# Designing an antibody Fv against an IS4 family transposase

Target, an IS4 family transposase from Streptomycetaceae (possibly a single domain): MRPRTPYPSDLSDARWELIRPTLETWRRDRAGIRRPTHDLRVLMDAILYVDRTGIPWRYLPHDFPPWQSVYGYFAHWQTDGVLDRLTGLLGSREPSHGPSHSKR

Starting Fv, numbered sequentially along each chain: VH: EVQLVQSGAEVKKPGDSLKISCKGSGYSFADSRIGWVRQKPGKGLEWMGIIVADTSVARYSPSSLGQVSISVDKSISTAYLQWSSLKASDTAMYYCARAYRLGYFSPGGDVLDYWGQGTLVTVSS VL: QSVLTQPPSVSAAPGQKVTISCSGSNSNIGFFRVSWYQQLPETAPKLLIYENNKRPSGIPDRFSGSKSGTSATLGITGLQTGDEADYYCGTGDRSIEGGVFGTGTKVTVL

A model of the two together, with the target as the first chain:
């Protein structure tokens, strides 16, 4: 169990279970990288917090892992295409009509 | 239908203050972000900043930081761009746009999907 | 200076194809998804392409986008006089934690 109070941006257990295999596979496939010191779910919750709130990375609350670590994972996952795969697995978390500009 | 309607054109002198507005309708304004884009006469688009309507957290381009203020009033679905002291170099067309979130993992990568009609600001002595 | 470089202009006859390049760096195009905006004369910009290659509803499939490395490309096939406009690429930039636009390309139909 996580020790901190949940934020509205936190993953539900159901959404975590959808993405957990992808993240755990990514971690295994990165052989030679030292074992991460931070929970993958907590790292994702931190990224979602920044995404939802719009804060600069360095303003990440201190009940999350250090912002430099969170940013490092975000950058690696973005570069490796992991975040796109996760988005596909989760679908829209907030109501969004998507970009649509039908000409009338 | 999603619409962003901006306040009318302004003719000002250097040193004047100014606050222009951008009112959103047809969508959940409080769940959105609003970007501001400047276009100087005969020039291209320049990203100025973005604000998250729910949190009022604004971010600015390096050239806009300390030069303008971006704010929102959620109760009337309106974003603002404000100068305390205009300069002649502030003469430009100013657009607001709704920033579309591309899913859960897009910090810094917003797409501007609906645009206001623009507010022309002319600053001359 | 976070700027995405585009050719100032491209032109072709009606029915032909044009491509518009957008050149950036690892801090922008190499990291974030690319969008394209069309600005018809005396009008506000309009979203044309998002997520590198996706079209919003109402944008015809003769408009296409792609991204490779630190560069992006907009393609327009079946060029029409109504396509005469300025075109801008846009994306995020992690060095400034904000957005950037390209320098813009004027498309002329001959």

All structures and changes in binding here are predictions, not measurements.

## Step 1: heavy V57S

Heavy V57 in CDR-H2 rests against target I55. What happens with a small polar side chain here?

Prediction: The variant is inferior to the starting design by the score. Its pose is uncertain, but serine probably covers the isoleucine less well.

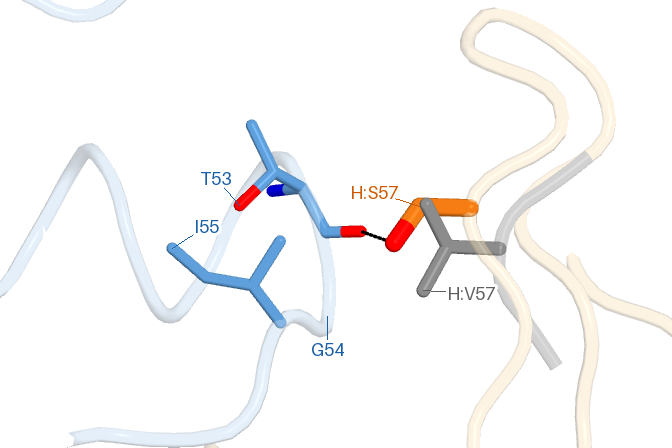
Heavy V57S beside target T53, G54 and I55, with the old side chain gray, the new one orange and target residues blue. The close-ups each come from a single predicted structure, whose polar contacts are dashed; the text counts only contacts that most of the models share.

## Step 2: heavy V52A + Y104F + P107S

Heavy V52 grazes target R52, T53 and G54. In CDR-H3, Y104 hydrogen-bonds to target R15 and the G91 backbone and lies against L48 and L90, while P107 meets target D51, W57 and F74. What does trimming all three do?

Prediction: By the score, this is inferior. No reliable pose emerges, and the loss cannot be assigned to one replacement.

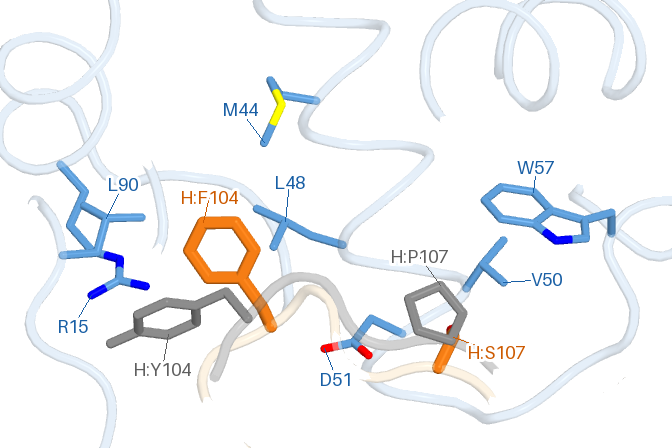
Heavy Y104F + P107S near target R15, L48, D51, W57 and L90.

## Step 3: heavy Y104I

How does isoleucine compare with heavy Y104, which both packs and hydrogen-bonds around target R15?

Prediction: The two are about level by the score. Isoleucine only brushes target L48, D51, T87 and L90, and light P56 loses contact with target H101. The tyrosine's many contacts apparently add little.

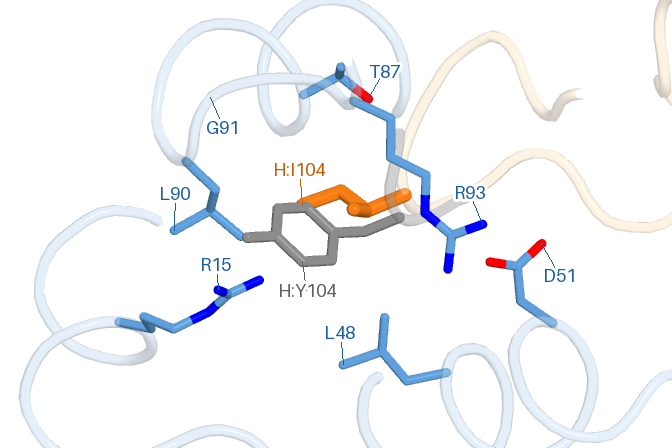
Heavy Y104I among target R15, L48, T87 and L90.

## Step 4: heavy Y104M

What if flexible methionine takes the place of heavy Y104 against target R15, L48 and L90?

Prediction: Again the score hardly moves. Methionine keeps those three packing contacts without the hydrogen bonds, suggesting a tolerant position. Light P56 again leaves target H101.

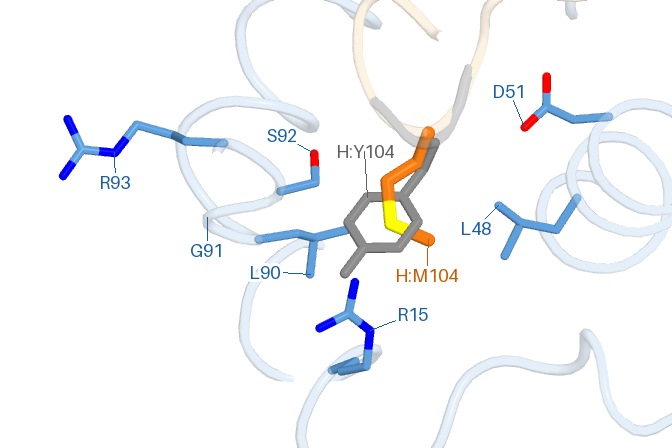
Heavy Y104M beside target R15, L48 and L90.

## Step 5: heavy V52E + R59W + light R94L

All three touch the target lightly: heavy V52 near T53, heavy R59 near G54, I55 and P56, and light R94 near Y71 and A75. How do they respond to new chemistry?

Prediction: The result is far inferior by the score, with no dependable pose. Such faint contacts do not explain the drop, though losing two positive charges and adding a negative one may matter.

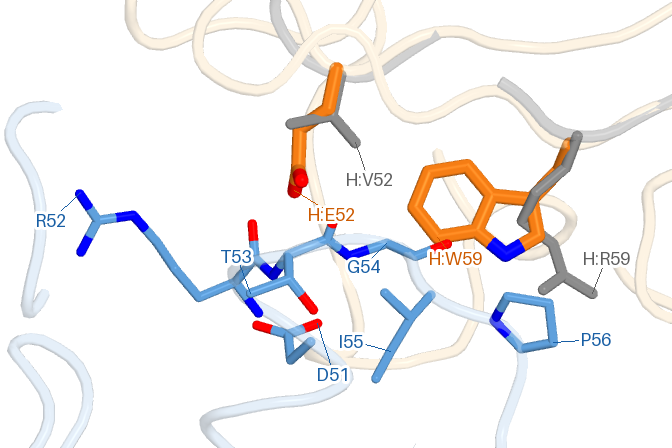
Heavy R59W + V52E, laid onto the earlier design's pose, near target R52, T53, I55 and P56.

## Step 6: heavy G103H + light S57Y

Heavy G103 skims target T87, and light S57 hydrogen-bonds to target S102. What do rings bring here?

Prediction: The pair is comparable to the current lead by the score. The histidine packs on target T87, while the tyrosine meets H101 and bonds backbone to backbone with P99. The heavy chain also gains contacts with target R93 and H97, but light P56 loses H101. These loop contacts may simply trade off.

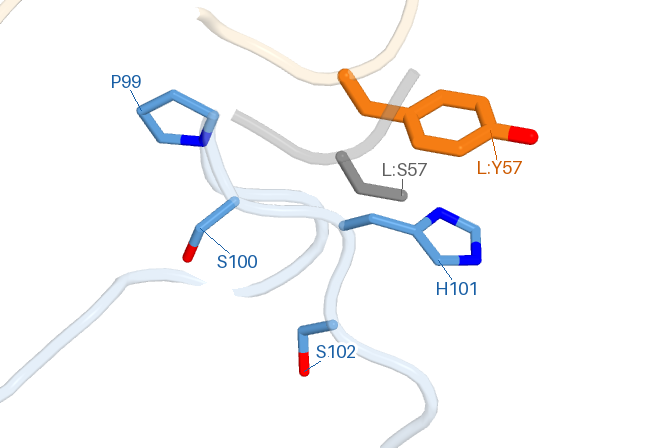
Light S57Y beside target P99, H101 and S102.

## Step 7: heavy D54P + light F32V + E97L

Heavy D54 forms a salt bridge with target R52, light E97 hydrogen-bonds to the target W57 backbone, and light F32 has no lasting contact. How do nonpolar replacements fare?

Prediction: By the score, they are far inferior. The pose is unresolved. Neither proline nor leucine can reproduce those polar side-chain bonds, a plausible but unisolated cause.

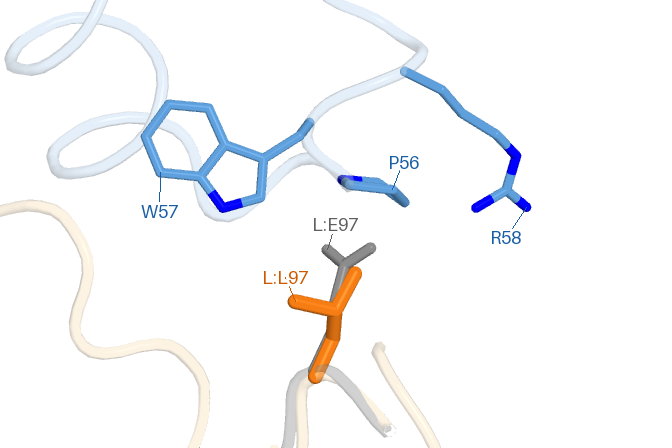
Light E97L, laid onto the earlier design's pose, near target P56, W57 and R58.

## Step 8: heavy R33W + R101E + Y104I

Heavy R33 bonds to the backbone of target D51, heavy R101 pairs with its side chain while lying near target R52, and heavy Y104 lies against target L90. What follows from changing all three?

Prediction: This combination is far inferior by the score and cannot be placed confidently. Y104I alone was neutral, so suspicion falls on removing both arginines and putting an acid near target D51.

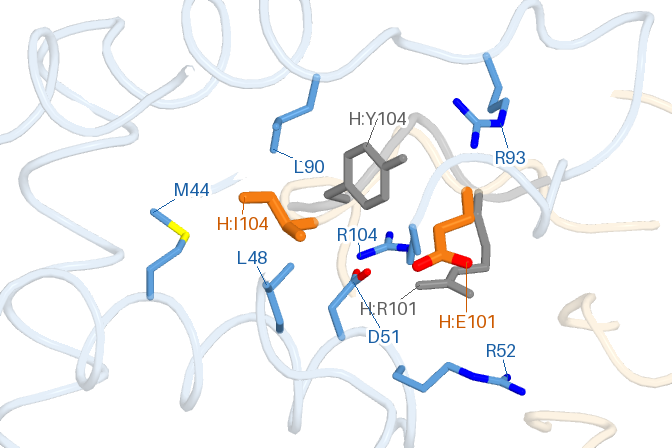
Heavy Y104I + R101E near target L48, D51, R52 and L90.

## Step 9: light F31V

Light F31 in CDR-L1 lies against target F74, A75 and Q78, and its backbone bonds to Q78. What does valine do here?

Prediction: Valine is inferior by the score. No trustworthy pose results, but it is probably too short to cover this helix face.

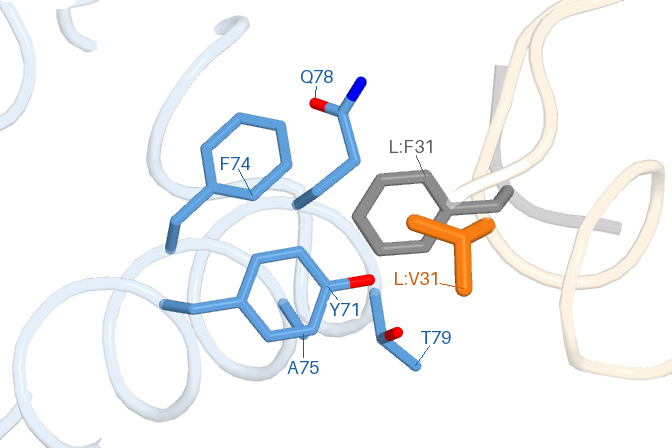
Light F31V facing target F74, A75 and Q78.

## Step 10: heavy V52F + R101E + Y104I

Heavy V52 grazes target T53, heavy R101 pairs with target D51, and heavy Y104 packs against target L48 and L90. How does this set compare?

Prediction: The score rates it inferior, and its pose is uncertain. Charge reversal beside target D51 is again a suspect, as is added bulk at heavy 52.

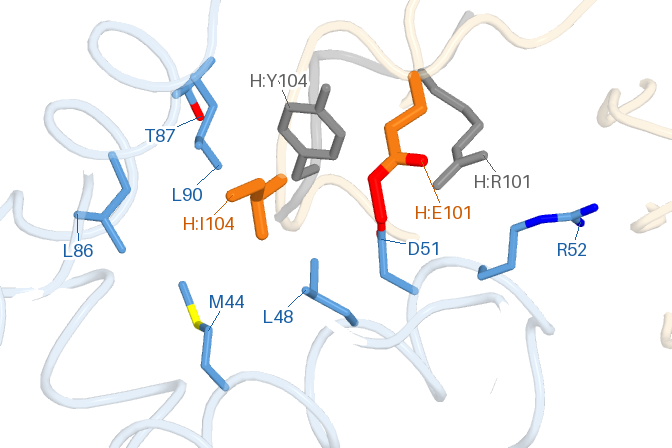
Heavy Y104I + R101E near target L48, D51, R52 and T87.

## Step 11: heavy V52Y

Heavy V52 only skims target R52, T53 and G54. What does a large ring do on its own?

Prediction: Tyrosine is inferior by the score. It packs on target T53 and G54, but heavy R33 loses its bond to target D51, and light P56 loses target H101. The ring may disturb neighbouring contacts worth more than its own.

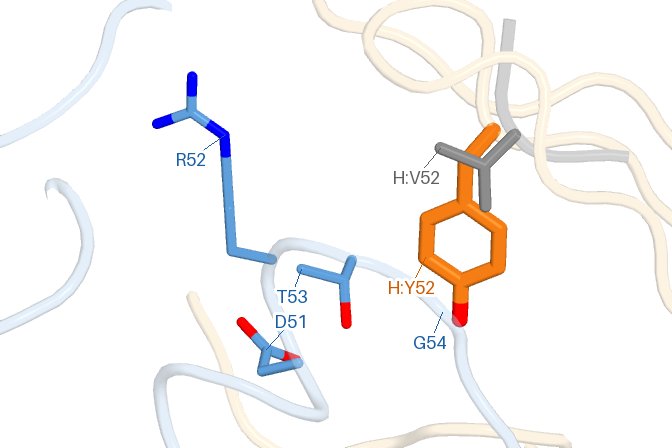
Heavy V52Y beside target D51, R52, T53 and G54.

## Step 12: heavy D54E

Heavy D54 pairs with target R52. What difference does a longer acid make?

Prediction: Glutamate is superior by the score, and this design becomes the current lead. The salt bridge remains, perhaps with better geometry, though no new contact explains the gain.

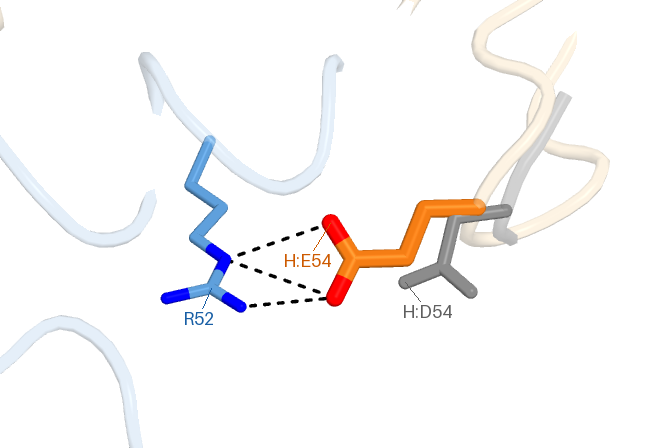
Heavy D54E with target R52.

## Step 13: heavy S106R

Heavy S106 hydrogen-bonds to target D51 through its backbone. What does arginine offer?

Prediction: It is on a par with the current lead by the score and is not kept. Arginine forms a salt bridge with target D84 and heavy P107 gains target V50, but the D51 bond and heavy Y104's contact with target R93 disappear, possibly cancelling the benefit.

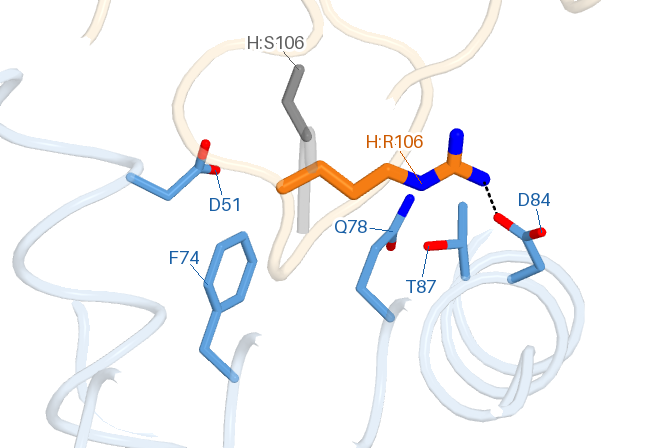
Heavy S106R near target D51, Q78 and D84.

## Step 14: heavy L102G + light R33K

Heavy L102 brushes target T87 and S92, and light R33 pairs with target D84. How do smaller residues perform?

Prediction: Together they are superior by the score and join heavy D54E in the current lead. Lysine keeps the salt bridge and glycine the faint contacts, so neither explains the gain. Glycine might let CDR-H3 settle more comfortably.

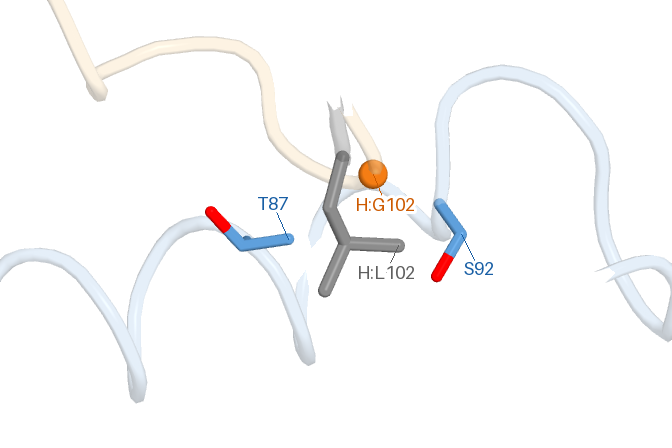
Heavy L102G near target T87 and S92.

## Step 15: heavy S106R + P107V + G109E

In the current lead, heavy S106 just grazes target D51, heavy P107 sits against target V50, D51, W57 and F74, and heavy G109 has no stable contact. What comes of reworking this stretch?

Prediction: By the score, the trio is superior and is carried forward. Arginine pairs with target D84, valine keeps proline's partners, and glutamate hydrogen-bonds to target Q78. Heavy R101 and Y104 also gain hydrogen bonds to target D51 and T87. S106R was neutral earlier, so the gain probably depends on its companions or the changed background.

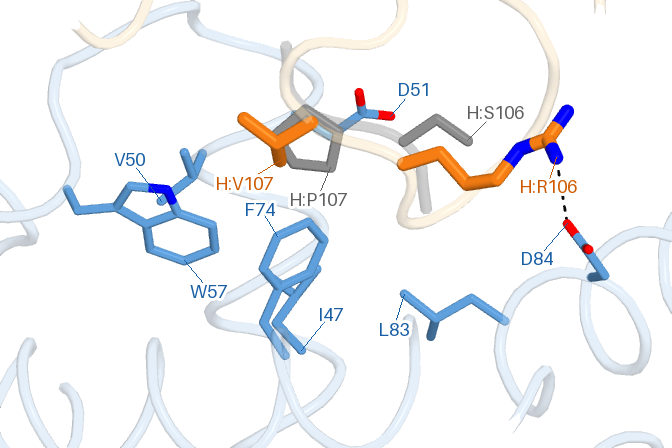
Heavy P107V + S106R near target V50, D51, W57, F74 and D84.

## What this target wants from a binder

The best design carries heavy D54E + L102G + S106R + P107V + G109E + light R33K. It is far superior to the start by the score, with a moderately confident predicted interface.

Final Fv: VH: EVQLVQSGAEVKKPGDSLKISCKGSGYSFADSRIGWVRQKPGKGLEWMGIIVAETSVARYSPSSLGQVSISVDKSISTAYLQWSSLKASDTAMYYCARAYRGGYFRVGEDVLDYWGQGTLVTVSS VL: QSVLTQPPSVSAAPGQKVTISCSGSNSNIGFFKVSWYQQLPETAPKLLIYENNKRPSGIPDRFSGSKSGTSATLGITGLQTGDEADYYCGTGDRSIEGGVFGTGTKVTVL

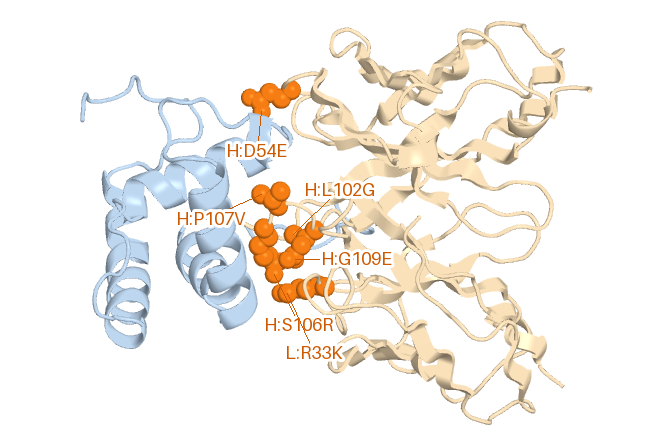
The final complex, with the target pale blue, the binder pale orange and side chains that differ from the start as orange spheres.

The predictions favor a nonpolar centre. Heavy F105, never varied, sits among target M44, I47, L48, L83, L86 and L90, and heavy V107 meets target V50, W57 and F74. Alongside, they favor an aromatic at light 31 against target F74 and a hydrophobic residue at heavy 57 against target I55.

Around this centre, they favor matched charges: heavy E54 for target R52, heavy R33 and R101 for target D51, and light K33 and heavy R106 for target D84. Heavy E109 adds a hydrogen bond to target Q78, while heavy 104 accepts tyrosine, isoleucine or methionine.

They argue against shrinking light F31, putting serine at heavy 57 or placing a bulky ring at heavy 52. Removing the charged partners of target D51 and R52 also looks costly, although that evidence comes only from combined replacements.